Side-chain choices for a minibinder against a bacterial DUF1330 domain-containing protein

How does a binder grip a surface where small nonpolar side chains lie among long, charged ones? This site on a bacterial DUF1330 domain-containing protein poses that problem. A helix presents alanines between arginines, lysines and a glutamate, while nearby strands add hydrophobic residues and another glutamate.

Target sequence: MAVNPTGEALKKFLEEDPGGPVVMLNLLRFAPGGRKPYAEYAREVAKRFSARYGVEVLYAGEGSTALVAEDGQAWDAVMLVRYPSREAFSRMVADPEYREVTGLRTQALTEAVLQATTPWNPGARPREDAG

Starting binder, 94 residues: LTRAERRERLKRRLFRLIKELLEEIKDDPDIDLDTHDRRTYRNFARIARRFFRRRGIYPKSSAYFAFLLYFVADLDDDDEIDDLADVLADLLTQ

This is the structural model for those sequences.
Amino acid sequence: MAVNPTGEALKKFLEEDPGGPVVMLNLLRFAPGGRKPYAEYAREVAKRFSARYGVEVLYAGEGSTALVAEDGQAWDAVMLVRYPSREAFSRMVADPEYREVTGLRTQALTEAVLQATTPWNPGARPREDAG
Amino acid sequence: LTRAERRERLKRRLFRLIKELLEEIKDDPDIDLDTHDRRTYRNFARIARRFFRRRGIYPKSSAYFAFLLYFVADLDDDDEIDDLADVLADLLTQ
Repeated sequence: MAVNPTGEALKKFLEEDPGGPVVMLNLLRFAPGGRKPYAEYAREVAKRFSARYGVEVLYAGEGSTALVAEDGQAWDAVMLVRYPSREAFSRMVADPEYREVTGLRTQALTEAVLQATTPWNPGARPREDAG
Repeated sequence: LTRAERRERLKRRLFRLIKELLEEIKDDPDIDLDTHDRRTYRNFARIARRFFRRRGIYPKSSAYFAFLLYFVADLDDDDEIDDLADVLADLLTQ
């Protein structure tokens, strides 16, 4: 069951880097009781890594009615997470401190999609207002 | 107030609000925190979202805010609640 990126996938991900921010699509299916370890994982990432690697959760939602889907294509949760670069994401997953909490994510999930996307408008404003 | 002072004030308010949320849910018949099923999460998320909206707190993603709060009743000391308040304060000031 593949819920974590492989070294080969990360190599390809970096080789294909167009520059600029990356928005990671997360489609998640939780193991029984998996919402708890996933929430713990999310809190650890927010606490320890978000400022260091520029992690920004753009969207997180509870899965609901799948209006068009084959059997097994409904997801329990959807997240869109922006990183300032593919290099920043890769540095985070390589961080030994991050690896200390990866087990929570692995325990939480029976199935996942983690797919890079490139924003159509990469010049979007910074997370903070220019205030 | 400086930006840092406003953030610290927000964090302290969130600490108090988390404790108030715990009181609101401890007798709620729709919340059974001993289970980890989808229905319990949905009930918790609905209550948490309403609780914070009523108190003027409007995160970009109310679902994600509620998800981070999930199992708040499992937090058994003030240091853990303080850590959560810190995380939520950061989320609200992104």

All structures and outcomes here are computed, and none has been measured. Each round changes the binder, starting from the best design so far, and the changes carry forward only if the variant comes out ahead.

1. What does F71S do in the binder's third helix? Prediction: it scores far above the starting design. With phenylalanine, the binder has no reliable placement on the target. Serine fits against target A39, E40 and R43 and hydrogen-bonds to R43, which suggests that this spot has room for a small polar group but not a ring. F71S carries forward.

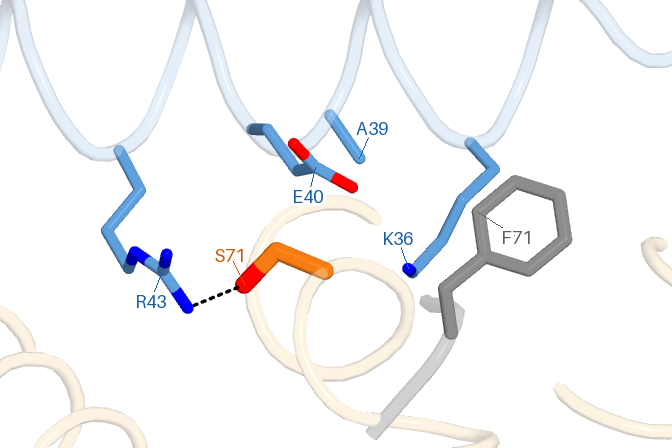
F71S near target A39, E40 and R43, with the old binder laid onto the new pose (old side chain gray, new orange, target residues blue). Here and below, any dashes link polar atoms that lie close in one sampled model; some don't hold up in repeat predictions, and the text doesn't count them.

2. How do Y64L/L68W, both in helix 3, fare? Prediction: the pair comes out far behind the best design so far. Leucine 64 keeps the tyrosine's contacts with target V57 and A60. Tryptophan 68 meets target A42 and A46 where leucine met A42 and R43, and binder Y70 loses target A39. The large ring may shift the helix.

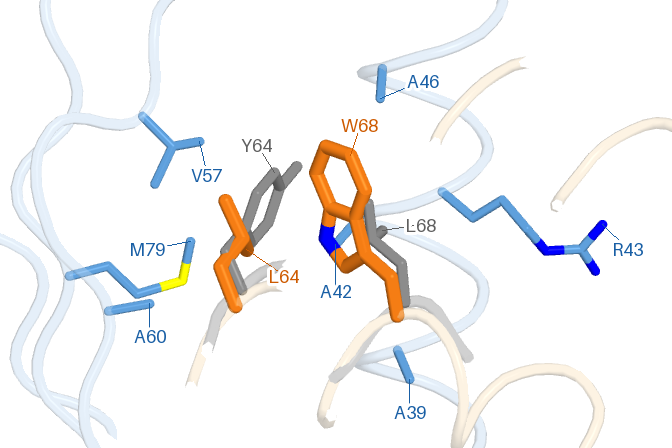
Y64L/L68W with target A42, R43, A46, V57 and A60.

3. What about H36A/L68W, which includes a loop position? Prediction: this variant scores far below the best design so far. Binder H36 had rested on target G33 and K36, and binder L68 on target A42 and R43. Now no dependable complex emerges, so the two effects cannot be separated.

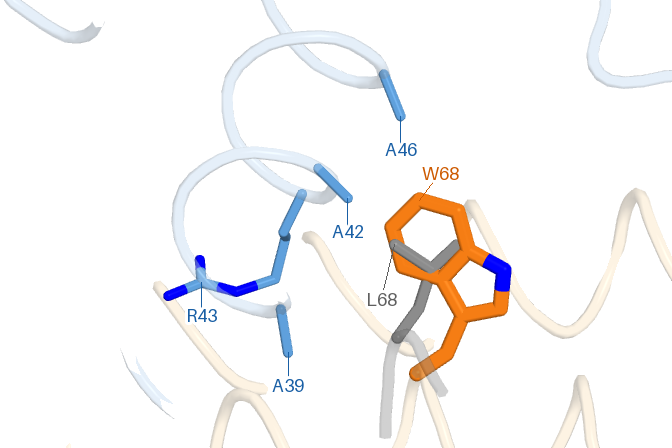
L68W beside target A39, A42, R43 and A46.

4. What happens with the neighbouring changes F67N/L68W? Prediction: they fall far behind. Binder F67 had covered target Y38, A39 and A42, and the variant's placement is uncertain. A polar amide on that nonpolar patch and extra bulk next door could both contribute.

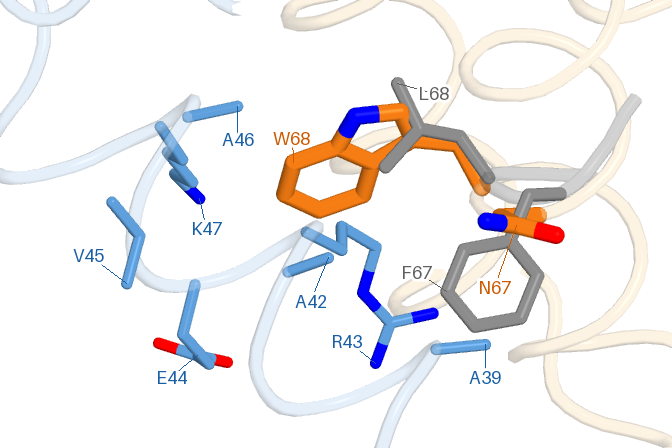
F67N/L68W laid onto the earlier design's pose, near target A39, A42, R43 and A46.

5. How does R38W/F67Y compare? Prediction: it scores far below the best design so far. Binder R38, in helix 2, had formed a salt bridge with target E62 and a hydrogen bond to the backbone of target G63. Uncharged tryptophan makes neither, only grazing target R35 and E62. Tyrosine 67 meets target R35 instead of the Y38, A39 and A42 patch.

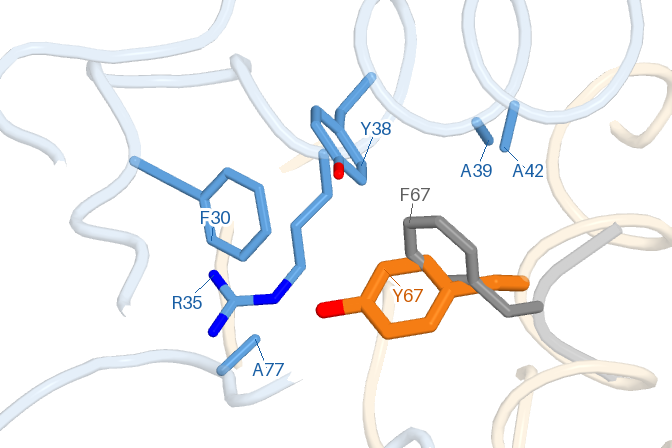
F67Y among target R35, Y38, A39 and A42.

6. What follows from Y70K in helix 3? Prediction: the variant comes out far behind. Tyrosine lay against target R35, K36 and A39, whereas lysine finds no lasting partner, probably because those basic neighbours repel it. Binder S71 and V87 also lose target E40 and K47, respectively, and new contacts elsewhere do not compensate.

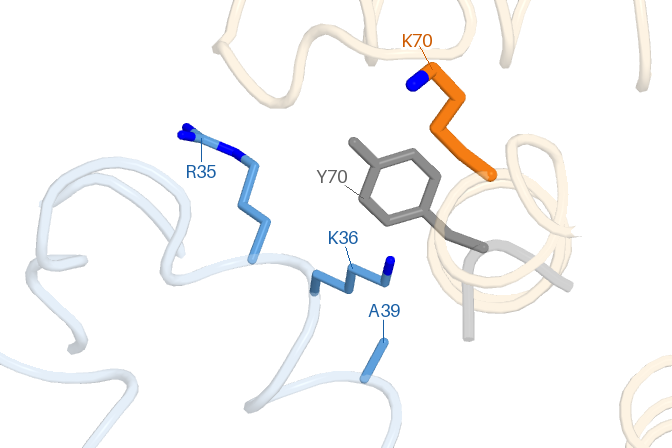
Y70K beside target R35, K36 and A39.

7. Where does L68Y/Y70A land? Prediction: far below the best design so far. The binder no longer settles into a clear position. Alanine lacks the ring that covered target R35, K36 and A39, while tyrosine 68 may crowd target A42 and R43.

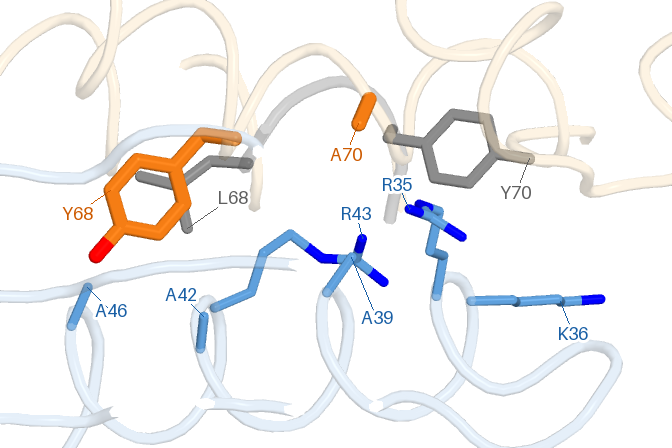
L68Y/Y70A with target R35, K36, A39, A42 and R43.

8. What is the effect of Y41Q/Y70F? Prediction: the pair finishes far behind. Glutamine 41, in helix 2, still touches target R35, as tyrosine did. Phenylalanine 70 keeps target R35 and K36 but loses A39, and binder R42 gains a salt bridge to target E62. These modest shifts do not explain so large a drop.

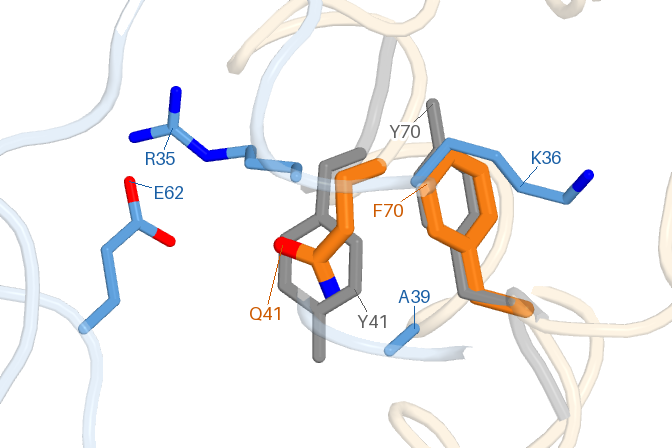
Y41Q/Y70F near target R35, K36, A39 and E62.

9. How does Y70W do? Prediction: it scores below the best design so far. Tryptophan retains target R35 and K36 but gives up A39, although binder F67 picks up target F30 and R35. Tyrosine's particular shape and hydroxyl seem to suit this spot better than a larger ring.

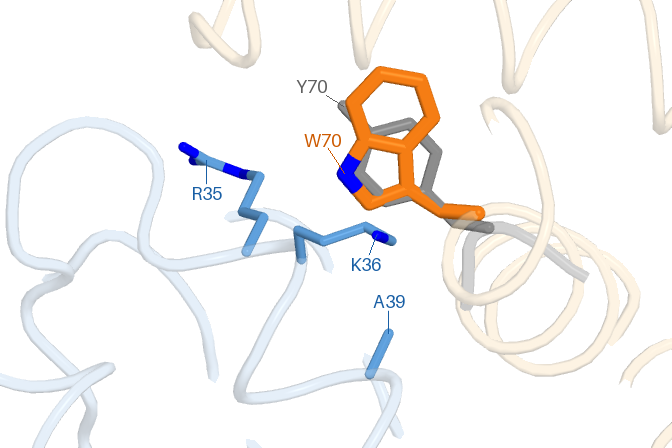
Y70W with target R35, K36 and A39.

10. What does H36A do alone? Prediction: it comes out behind. Histidine leaned on target G33 and K36, but alanine only brushes G33, and binder Y70 loses target A39. The histidine ring may steady this edge of the interface by reaching where a methyl group cannot.

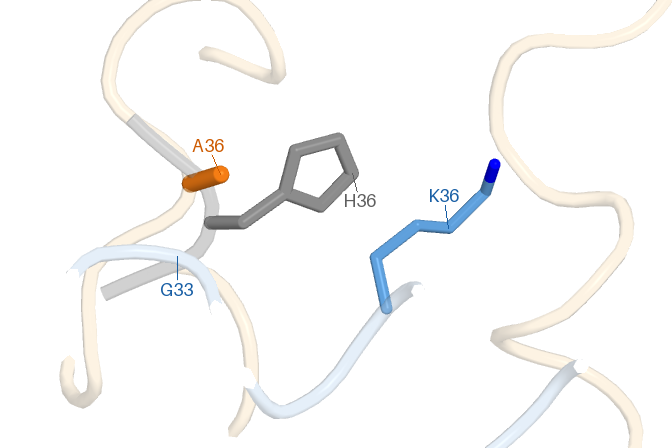
H36A next to target G33 and K36.

11. What happens with L68D? Prediction: it scores far below the best design so far. Leucine nestled against target A42 and R43, while aspartate leaves the binder without a convincing placement. Despite the nearby arginine, burying a carboxylate here probably costs more than charge pairing returns.

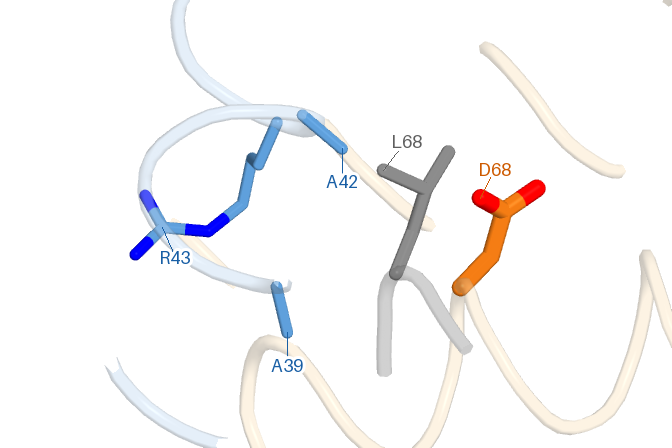
L68D near target A39, A42 and R43.

12. How does F67Y/D83N fare? Prediction: it comes out behind. Tyrosine 67 keeps target Y38 and A39 and hydrogen-bonds to the backbone of target R35 and A39, but loses A42. In helix 4, asparagine 83 still touches target K47 but trades the salt bridge for a hydrogen bond to target R43. Either exchange could account for the result.

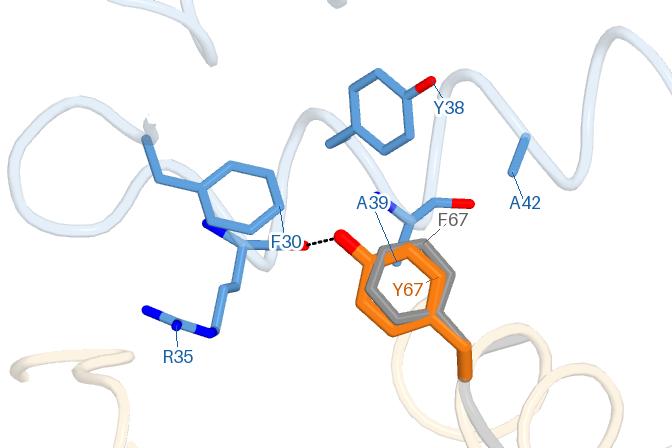
F67Y among target F30, R35, Y38, A39 and A42.

13. And L68Y/V87M, in helices 3 and 4? Prediction: the pair scores far below the best design so far. Both larger residues keep their old partners, with tyrosine adding target A46 and methionine adding target R43. Yet binder R38 loses its salt bridge to target E62, and binder Y64 and Y70 lose target A60 and A39. Local bulk seems to unseat other parts of the interface.

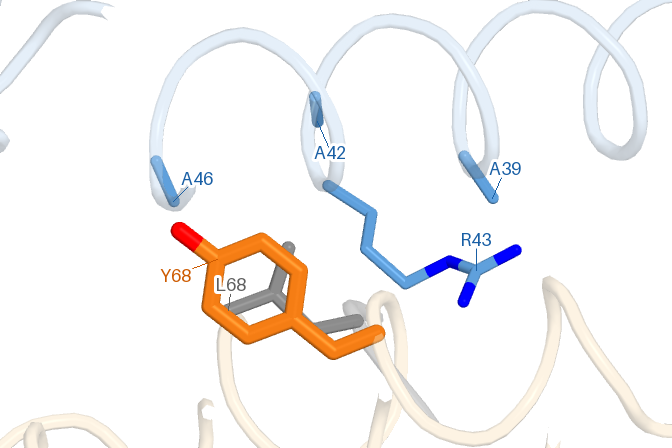
L68Y beside target A39, A42, R43 and A46.

14. What comes of Y41S/Y64D? Prediction: the variant ends far behind. Binder Y41 had lain against target R35, and binder Y64 against target V57 and A60. With short polar replacements, no reliable arrangement appears, plausibly because ring surface is lost and a charge faces a hydrophobic strand.

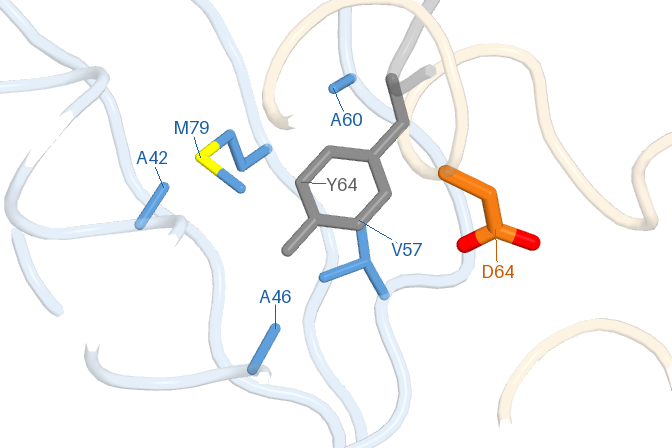
Y64D with target A42, A46, V57, A60 and M79.

15. What about S61N/A63G, where a loop leads into helix 3? Prediction: the pair comes out ahead. Serine 61 had no steady partner, and asparagine just grazes target A60, while glycine 63 gives up alanine's faint touch on that same residue. These contacts do not explain the gain. Both changes carry forward alongside F71S.

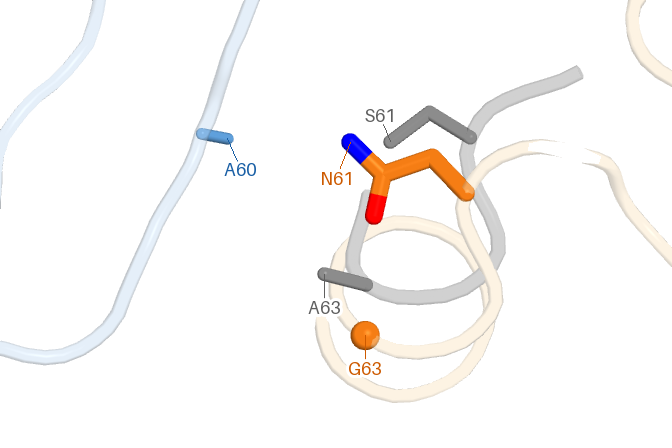
S61N/A63G near target A60.

16. How does F67M/E80V compare? Prediction: it scores above the best design so far. Phenylalanine 67 touches target Y38 and A39 in that design, while flexible methionine also reaches A42 and M79, perhaps fitting the nonpolar patch more closely. Valine 80, in helix 4, replaces a salt bridge to target R43 with packing. Binder R42 gains a salt bridge to target E62, and binder Y64 loses target A60. Neither change can be credited alone, and both carry forward.

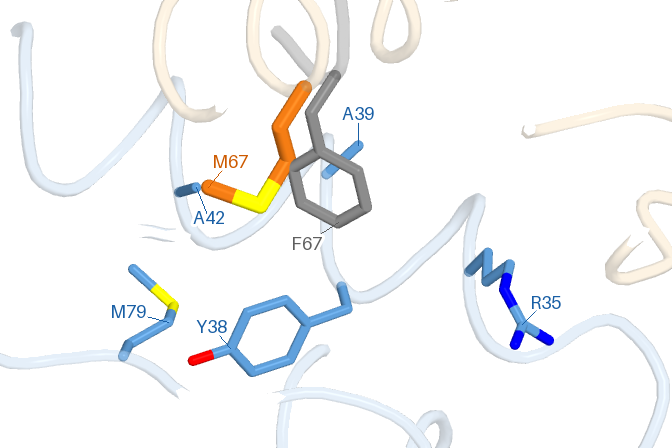
F67M among target Y38, A39, A42 and M79.

17. What does R38W/S71M do? Prediction: it falls far behind. The complex loses its defined arrangement. The changes remove the arginine that held target E62 and G63 and the serine that hydrogen-bonded to target R43. Bulk at binder position 71 may also interfere, as inferred for phenylalanine.

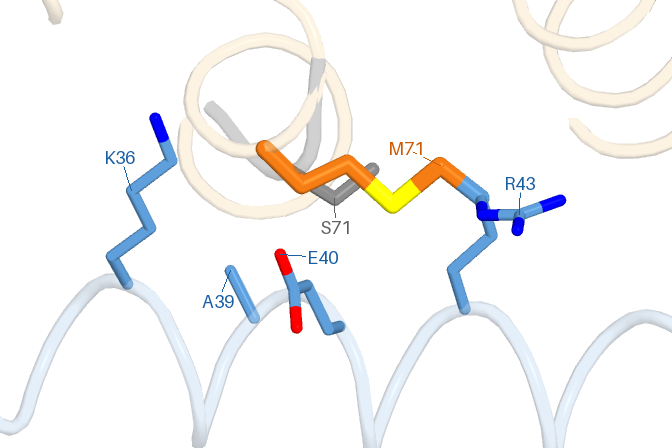
S71M beside target K36, A39, E40 and R43.

18. Where does H36A/Y64L land? Prediction: far below the best design so far. Alanine 36 again loses target K36 and scarcely reaches G33, while leucine 64 keeps target V57. Binder R38 also loses its packing against target E62. Trimming two separate parts of the interface may loosen the whole.

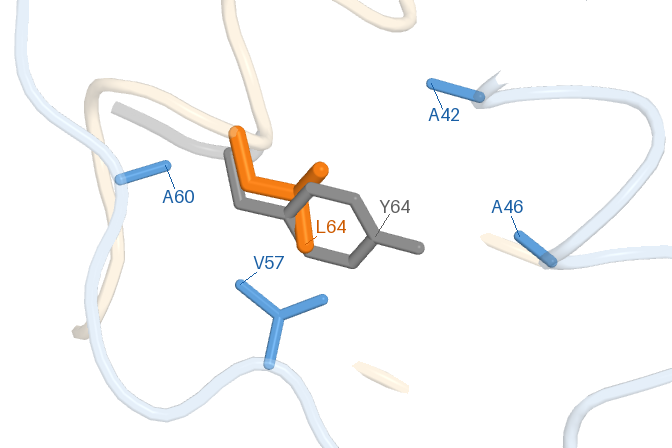
Y64L near target A42, A46, V57 and A60.

19. What does Y64L do alone? Prediction: it comes out behind, though by less than when paired with H36A. Tyrosine and leucine both touch target V57, so the contacts leave the difference unexplained. The broad ring may simply cover the strand better.

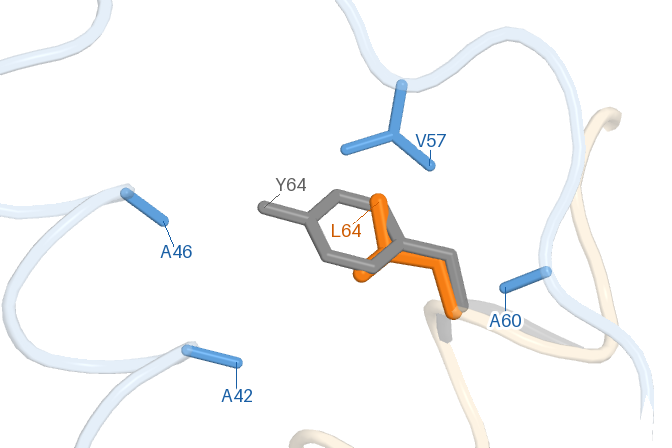
Y64L with target A42, A46, V57 and A60.

The best design overall is that of round 16, carrying S61N/A63G/F67M/S71/V80 in place of the starting residues, that is, S61N/A63G/F67M/F71S/E80V. It comes out far ahead of the start in the prediction, with a confidently modelled interface.

Final sequence: LTRAERRERLKRRLFRLIKELLEEIKDDPDIDLDTHDRRTYRNFARIARRFFRRRGIYPKNSGYFAMLLYSVADLDDDDVIDDLADVLADLLTQ

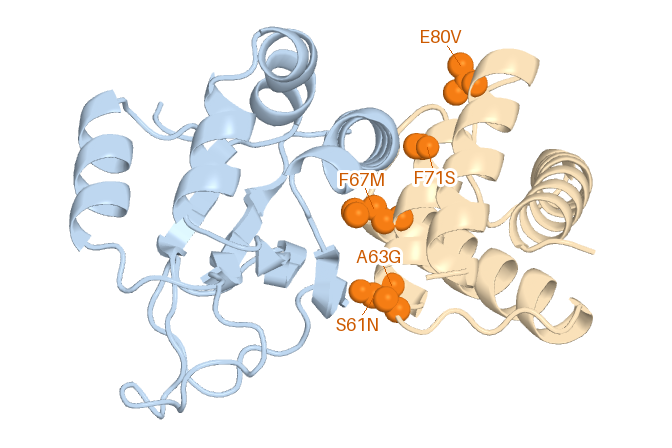
The whole final complex, with the target pale blue, the binder pale orange and side chains that differ from the start as orange spheres.

The predictions favor a binder whose third helix fits closely against the target's helix. They prefer a small hydrogen-bonding serine at binder position 71 beside target R43, leucine at 68 against target A42 and R43, and tyrosine at 70 across target R35, K36 and A39. Binder position 67 suits a nonpolar side chain, with methionine reaching target M79, and position 64 suits tyrosine over target V57.

Around this core, the favored design keeps binder H36 on target G33 and K36, Y41 on target R35, V80 and L84 on target R43, and V87 on target A46 and K47. Binder N61 hydrogen-bonds to the backbone of target V57. Salt bridges join binder R38 and R42 to target E62, binder D74 to target K36, and binder D83 to target K47.

The predictions argue against a negative charge at binder position 68, a positive one at 70, and trimming H36 or Y64. Large rings at 71 are disfavored too, as they appear to be at 38 and 68, although that evidence comes only from paired changes.